The target is Csm2, a CRISPR type III-A associated protein from a Candidatus Bathyarchaeota archaeon, and the binder is a nanobody.

Target sequence: MEDSRFRDLLELIVKGDLKTLEAILPRLKSEVSSDREKGYLKAIEGIILSLKKDSPNLYVKMVYTMDRASIEREIENIKRIFLERPRLLSDEFQEGFFTCIIDFMKVLSSSR

Starting nanobody: QVQLQESGGGLVQAGGSLRLSCTASGRTFSIYGMGWFRQAPGKDREFVAAISWRSGSTDNAGSVKGRFTISRDNAKNTVYLQMNSLKPEDTAVYYCAAVILSPRGKDPLLDYWGQGTQVTVSS

Modelled complex:
Amino acid sequence: MEDSRFRDLLELIVKGDLKTLEAILPRLKSEVSSDREKGYLKAIEGIILSLKKDSPNLYVKMVYTMDRASIEREIENIKRIFLERPRLLSDEFQEGFFTCIIDFMKVLSSSR
Amino acid sequence: QVQLQESGGGLVQAGGSLRLSCTASGRTFSIYGMGWFRQAPGKDREFVAAISWRSGSTDNAGSVKGRFTISRDNAKNTVYLQMNSLKPEDTAVYYCAAVILSPRGKDPLLDYWGQGTQVTVSS
């Protein structure tokens, strides 16, 4: 959410514009240097792969069915399990990854 | 690495009920969600129901709405599909699936699949 380029990627995902996303993603990957940014882009790649799977696509069905209250609960669970336990899970790559998952849910919630 | 084991399939008369179970084992702490798909002979595999692992939100295919209920028991890493008012067109192999969050994996949102359990609804 800090970098507008990452927000733009999530907007493209929600719009379903995977062609544009796949055209710009390789360049962005070559430009980032921090582990946090790399983890964030790894989650973007994971979402793209999930959307491109043949059928069935469980990830899409699950994320797109959450109502606002469910999204808020899932975000808090992800924070508690993966982000707010530095002793067990603290690394910048993982933090970037799960930050992206949270941002994705927020963008989806805003588009409804 | 997650393994999924379905159970509860069988033969039932139209109008009857059946409950499917799917238990996950292995590295289950990263499960993002679980669901059920089915495949009738000569047809494509179709979505039946899914549940978000943490929030408990559910979604059902229109063809089973009001008749099938998905639920979970997080302590047992198990998801259930309660199937009521069964019809012959519900006859299929039912597959359990799970999405695992694996940040450093090749596919960080990989779907894992069970072997399937047969449900046959006779008229």

The site is largely helical, with hydrophobic target residues such as Leu58, Tyr59, Met62, Phe93, Phe97 and Phe98 alongside charged ones such as Lys42, Lys53, Glu74 and Asp91. Every structure and outcome here is computed, and none is measured in an assay. Each round makes replacements in the template, the best design so far. Both chains are numbered sequentially, without an antibody numbering scheme.

Round 1. Does Gly33Pro with Arg104Tyr favour or disfavour binding?

Prediction: It disfavours binding. The variant has no reliable placement on the target. In the template, CDR1 Gly33 only grazes the surface, while CDR3 Arg104 forms a salt bridge with target Asp91 and rests against Phe93. Tyrosine cannot supply that charge and proline restricts the backbone, so either could be responsible.

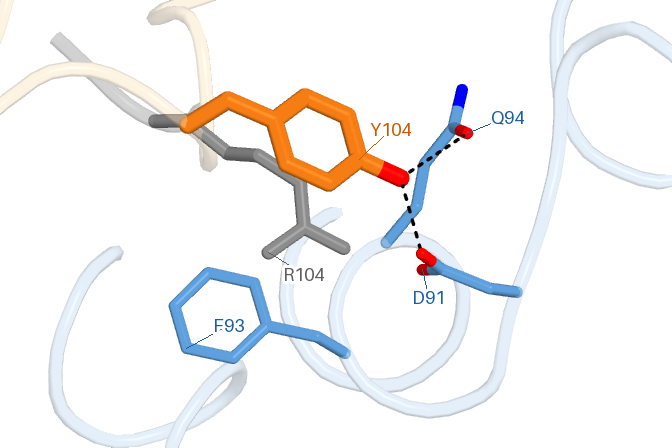
Arg104Tyr beside target Asp91, Phe93 and Gln94, with the old side chain gray, the new one orange and target residues blue. These views use one predicted model apiece and draw its polar contacts as dashes; the text counts only contacts that most of the models share.

Round 2. Is Ser30Asn with Leu109Glu predicted to strengthen or weaken binding?

Prediction: To weaken it. No dependable complex emerges. CDR1 Ser30 is peripheral, but CDR3 Leu109 lies against target Gly46, Ile47 and Tyr59. Burying a carboxylate there would probably be costly, though the two replacements are not separated.

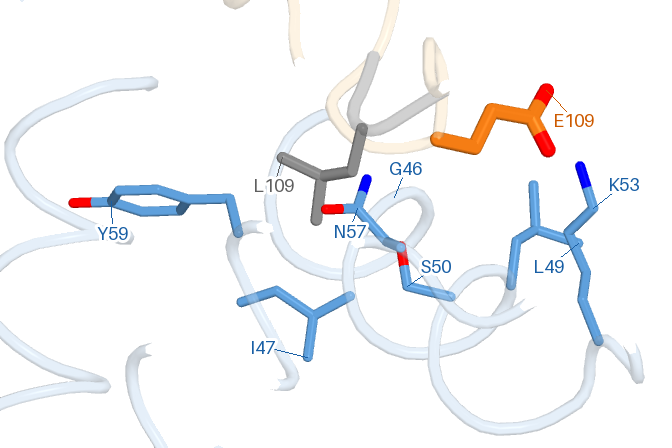
Leu109Glu with target Gly46, Ile47 and Tyr59.

Round 3. Which binds more strongly, the Tyr32Asn variant or the template?

Prediction: The template. The ring of CDR1 Tyr32 spans target Tyr59, Met62, Val63, Glu74 and Met105, and with asparagine the binding mode becomes uncertain. A short amide probably cannot cover this broad, mostly hydrophobic patch.

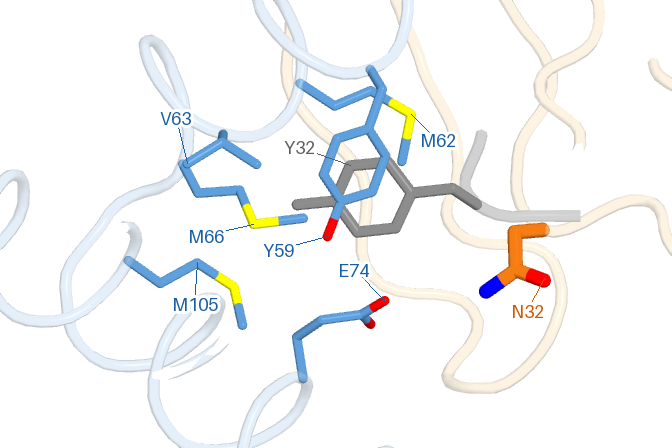
Tyr32Asn with target Tyr59, Met62, Val63 and Glu74.

Round 4. Is Arg104Asn with Pro108Gln better, worse or the same for binding?

Prediction: Worse. Again the nanobody cannot be placed with confidence. Asparagine forfeits the charge pairing with target Asp91, and glutamine replaces a rigid CDR3 ring that sits against target Lys42, Gly46 and Phe97. Either loss might unsettle the loop.

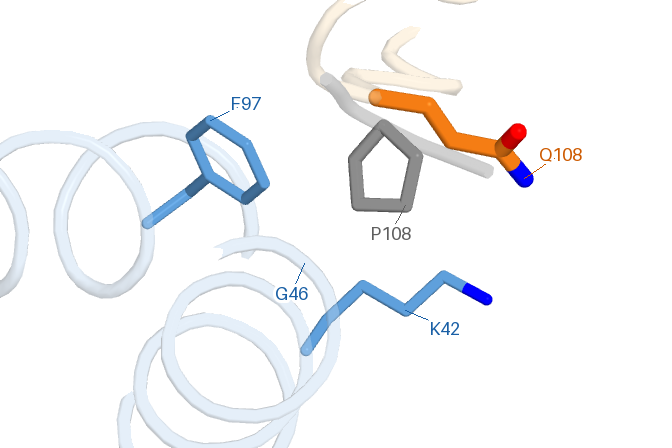
Pro108Gln with target Lys42, Gly46 and Phe97.

Round 5. Is the interaction likely to be reinforced by Phe29Ser?

Prediction: Yes, greatly, and this variant becomes the template. CDR1 Phe29 only brushes target Phe82, and serine makes no lasting contact. Elsewhere, binder Leu101 now meets target Tyr59. Removing the ring may let the loops settle differently, but the contacts do not fully explain so large a gain.

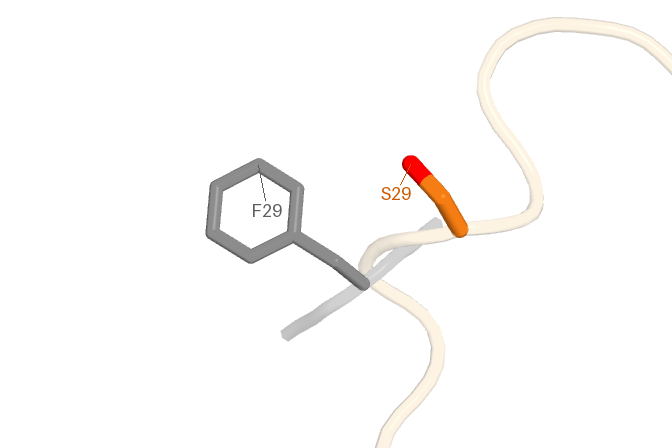
Phe29Ser, with no target residue near enough to draw.

Round 6. Does Tyr32Asn with Asp107Asn favour or disfavour binding?

Prediction: It strongly disfavours binding. No trustworthy arrangement is found. In this template, binder Tyr32 touches target Tyr59 and hydrogen bonds to Glu74, while CDR3 Asp107 lies against target Leu49 and forms a salt bridge with Lys53. Tyr32Asn has already lost on its own, so the cost of neutralising Asp107 remains unknown.

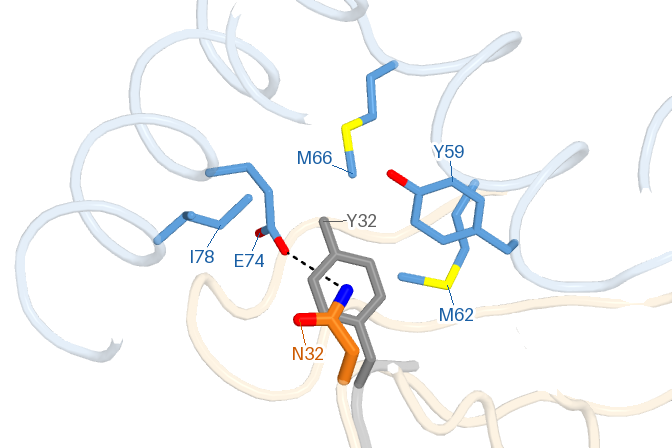
Tyr32Asn with target Tyr59, Met62, Glu74 and Ile78.

Round 7. Is Ser55Pro with Asp59Ser predicted to strengthen or weaken binding?

Prediction: To strengthen it, and both CDR2 replacements enter the template. Binder position 55 trades a faint contact with target Asn77 for one with Arg80. Binder position 59 gives up a hydrogen bond to target Thr65 and just reaches Met66. These contacts offer no clear reason for the gain.

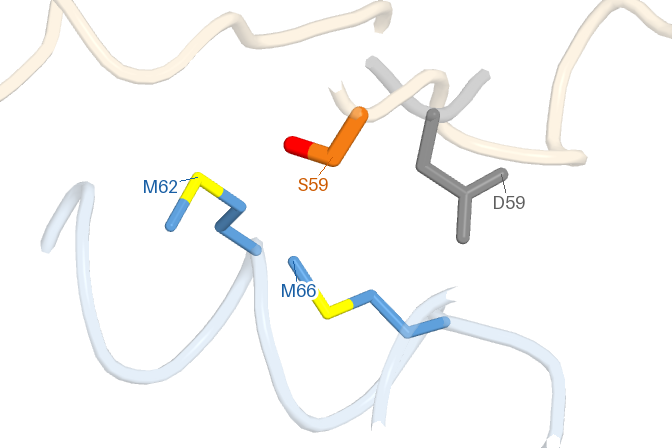
Asp59Ser near target Met62 and Met66, with the old binder laid onto the new pose.

Round 8. Which binds more strongly, Gly33Met with Asp111Tyr or the template?

Prediction: The template. Binder Met33 reaches target Met62. CDR3 Tyr111 spreads over target Pro56 to Tyr59 and Met62, and makes a backbone hydrogen bond with Pro56, but the aspartate's hydrogen bonds to Asn57 and the Leu58 backbone disappear. Binder framework residues Phe37 and Phe47 also leave target Lys61. The added bulk may shift the nanobody, offsetting the new contacts.

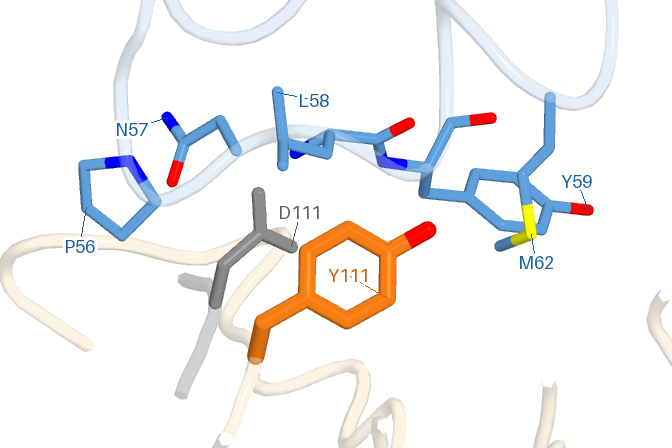
Asp111Tyr with target Pro56, Asn57, Leu58, Tyr59 and Met62.

Round 9. Is Ser59Val with Pro108Leu better, worse or the same for binding?

Prediction: Worse. Binder Val59 gains contact with target Met62, Thr65 and Met66, but binder Leu108 keeps only Phe97 of the proline's partners. Binder Pro103 and Gly105 lose their backbone hydrogen bonds to target Lys42. This suggests that proline helps shape CDR3, although valine may share the blame.

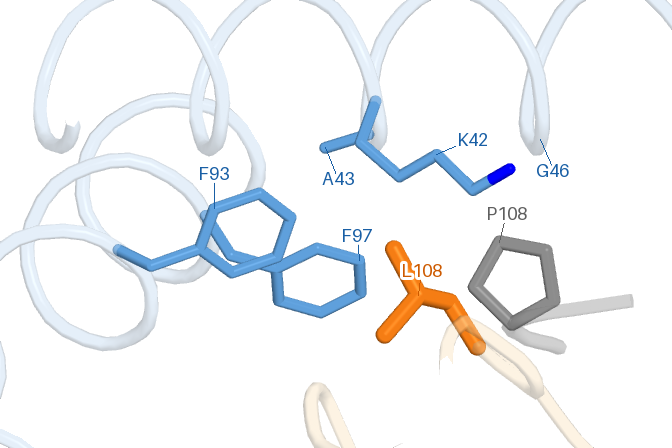
Pro108Leu with target Lys42, Gly46, Phe93 and Phe97.

Round 10. Is the interaction likely to be reinforced by Ser59Asp?

Prediction: No, it is likely to be greatly undermined. Binder Ser59 lightly contacts target Met66, whereas the restored aspartate finds no steady partner. A charge may be awkward to accommodate beside the target's methionines. This reversal points to serine as the useful replacement in round 7.

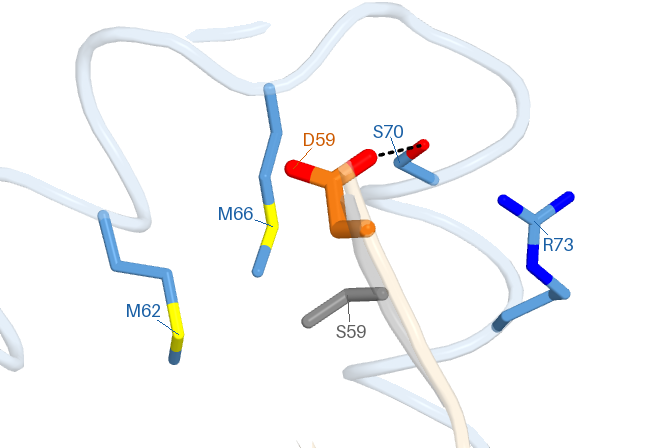
Ser59Asp with target Met62, Met66, Ser70 and Arg73.

Round 11. Does Pro55Ser favour or disfavour binding?

Prediction: It does neither, and the template keeps its proline. Where proline skims target Arg80, serine hydrogen bonds to Glu74 and touches Asn77. Binder Ser59 also gains hydrogen bonds, while binder Tyr32 exchanges target Phe82 for Met62. Extra hydrogen bonds need not bring a net gain, perhaps because they replace bonds to water.

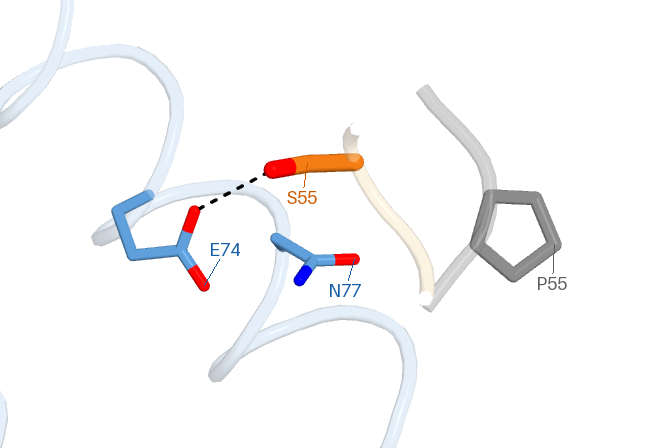
Pro55Ser near target Glu74 and Asn77, with the old binder laid onto the new pose.

Round 12. Is Gly35Met predicted to strengthen or weaken binding?

Prediction: To weaken it greatly. Gly35, at the end of CDR1, is just within reach of target Leu58. Methionine contacts target Met62, but binder Phe37 loses target Pro56, and binder Phe47 loses Lys61 and Met62. The long side chain seems to wedge the framework away from the target.

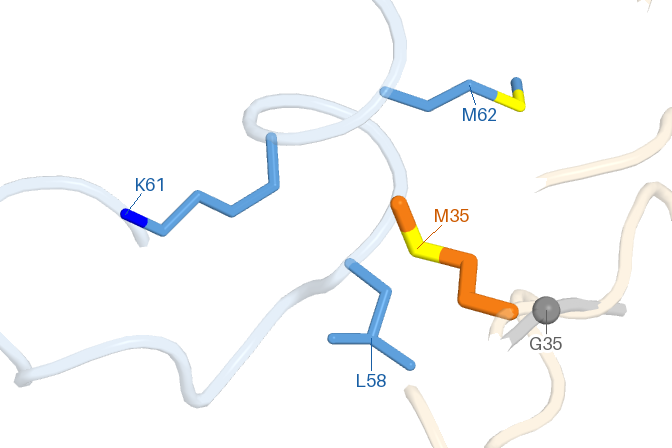
Gly35Met with target Leu58, Lys61 and Met62.

Round 13. Which binds more strongly, Gly56Asp with Pro108Arg or the template?

Prediction: The template, by a wide margin. The variant settles into no credible binding mode. CDR2 Gly56 lies at the fringe, near target Asn77 and Arg80, and may need its flexibility. Arginine at binder position 108 would put a long, positive side chain beside target Lys42. Neither explanation is tested separately.

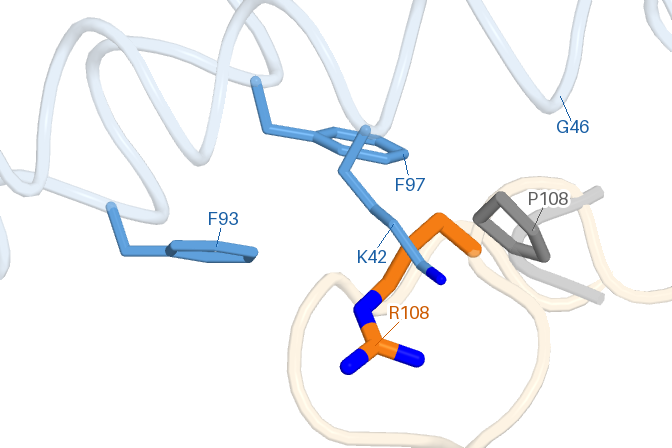
Pro108Arg with target Lys42, Gly46, Phe93 and Phe97.

Round 14. Is Pro103Leu better, worse or the same for binding?

Prediction: Much worse. CDR3 Pro103 nestles among target Phe93, Phe97 and Phe98, and its backbone hydrogen bonds to Lys42. With leucine the nanobody docks differently, and this residue meets target Gly46, Ile47, Val60 and Ile101 instead. The aromatic cluster seems to need proline's compact shape as well as its hydrophobicity.

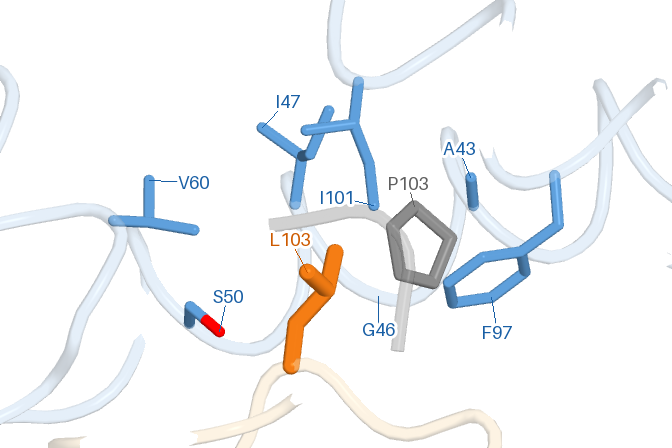
Pro103Leu near target Gly46, Ile47, Val60 and Ile101, with the old binder laid onto the new pose.

Round 15. Is the interaction likely to be reinforced by Gly33Ala with Ser52Gly?

Prediction: Yes, and both join the template. Binder Ala33 sets its methyl group against target Met62, where glycine only grazed Leu58. CDR2 Gly52 gives up the serine's hydrogen bond to target Glu74. A methyl may fill the gap without the crowding suspected for methionine, but neither replacement can be credited alone.

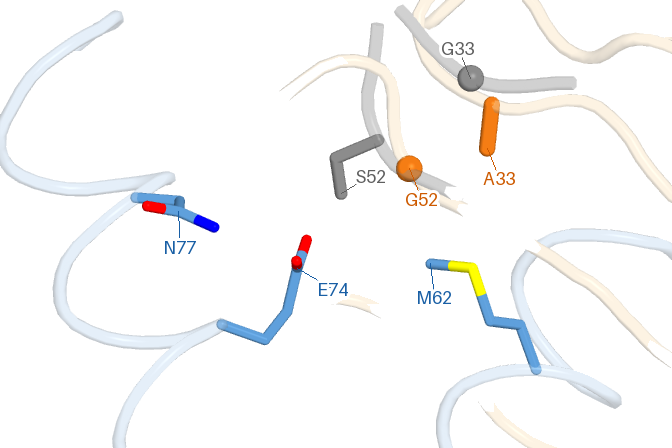
Gly33Ala and Ser52Gly with target Met62, Glu74 and Asn77.

Round 16. Does Arg104Tyr with Asp111Gly favour or disfavour binding?

Prediction: It strongly disfavours binding. The docking becomes unreliable. The pair removes the salt bridge to target Asp91 along with the aspartate that touches target Asn57 and hydrogen bonds to the Leu58 backbone. CDR3 plausibly loses support at both places.

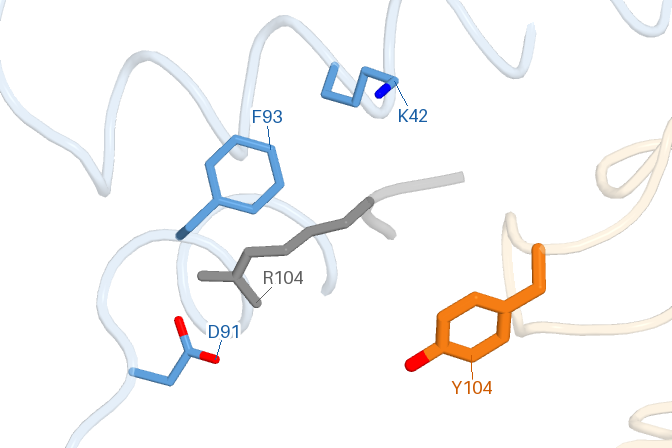
Arg104Tyr near target Lys42, Asp91 and Phe93, with the variant laid onto the earlier design's pose.

Round 17. Is Tyr32Leu with Arg104Gln predicted to strengthen or weaken binding?

Prediction: To weaken it greatly. Binder Leu32 keeps target Tyr59 but loses Ile78, Phe82 and the hydrogen bond to Glu74. Binder Gln104 keeps target Phe93 but has no salt bridge. Binder Leu101 and Pro103 also lose aromatic partners. Each replacement appears to do only part of its predecessor's job.

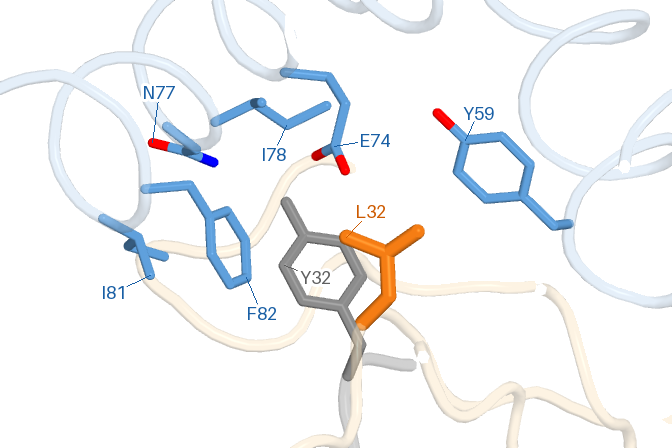
Tyr32Leu with target Tyr59, Glu74, Ile78 and Phe82.

Round 18. Which binds more strongly, Val99Tyr with Leu101Gln or the template?

Prediction: The template, by far. In CDR3, Tyr99 keeps target Tyr59 but loses Leu58, while Gln101 keeps target Phe82 and Phe98 but loses Tyr59. Binder Tyr32 and Asp107 part from target Ile78 and Leu49, respectively. An oversized ring, a polar amide among aromatics, or both may spoil the fit.

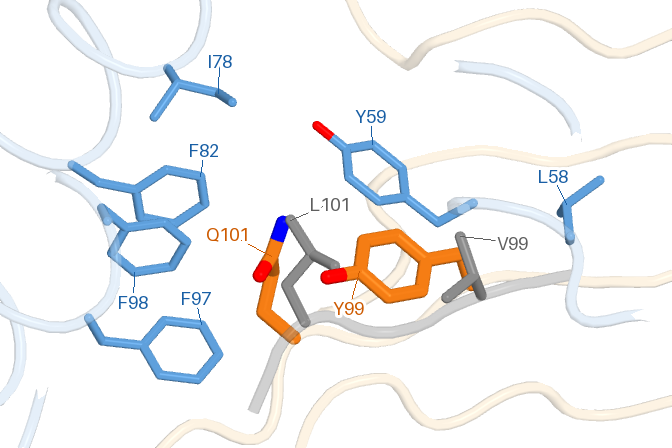
Val99Tyr and Leu101Gln with target Leu58, Tyr59, Phe82 and Phe98.

Round 19. Is Arg54Asn better, worse or the same for binding?

Prediction: Much worse. CDR2 Arg54 has only a glancing contact with target Ile81, and asparagine has equally faint ones with Asn77 and Arg80. The contacts do not account for a loss this large.

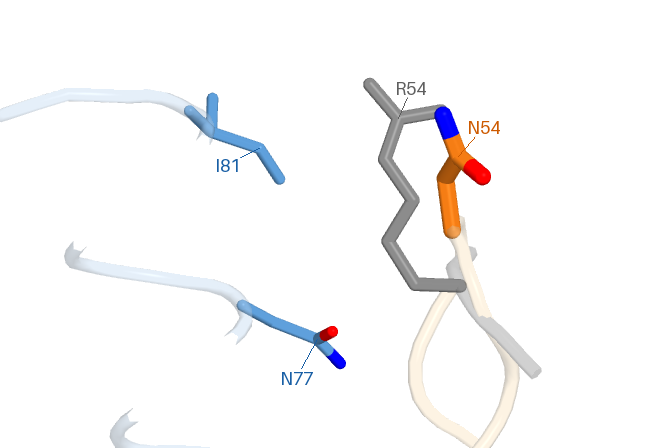
Arg54Asn with target Asn77 and Ile81.

The best design overall is the template from round 15, carrying Phe29Ser, Gly33Ala, Ser52Gly, Ser55Pro and Asp59Ser. Its interface is modelled with confidence, and it is predicted to bind far better than the starting nanobody.

Final nanobody: QVQLQESGGGLVQAGGSLRLSCTASGRTSSIYAMGWFRQAPGKDREFVAAIGWRPGSTSNAGSVKGRFTISRDNAKNTVYLQMNSLKPEDTAVYYCAAVILSPRGKDPLLDYWGQGTQVTVSS

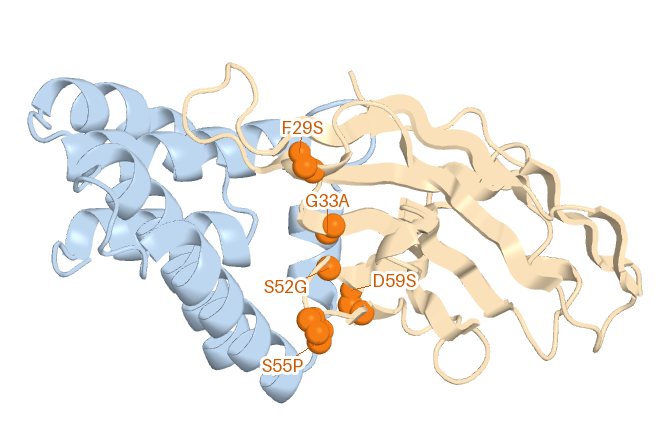
The final complex, with the target pale blue, the binder pale orange and side chains that differ from the start as orange spheres.

The predictions favour a binder that covers this target's hydrophobic surface with closely fitting side chains. Binder position 32 suits tyrosine, whose ring meets target Tyr59, Ile78 and Phe82 while it hydrogen bonds to Glu74. Position 103 suits proline, set among target Phe93, Phe97 and Phe98. Binder Val99, Leu101, Pro108 and Leu109 extend the nonpolar contact, with Arg104 and Asp107 pairing with target Asp91 and Lys53, and Asp111 bonding to the Leu58 backbone. The evidence for these seven comes only from paired replacements.

Around target Met62, the predictions favour small binder residues: alanine at 33, glycine at 35 and serine at 59, which in the final model hydrogen bonds to target Thr65 and the Met62 backbone. They also favour Ser29 and Arg54, for less visible reasons, and accept serine or proline at 55. They argue against aspartate at 59, against losing the CDR3 prolines or charge pairs, and against bulk that pushes framework Phe37 and Phe47 off the target.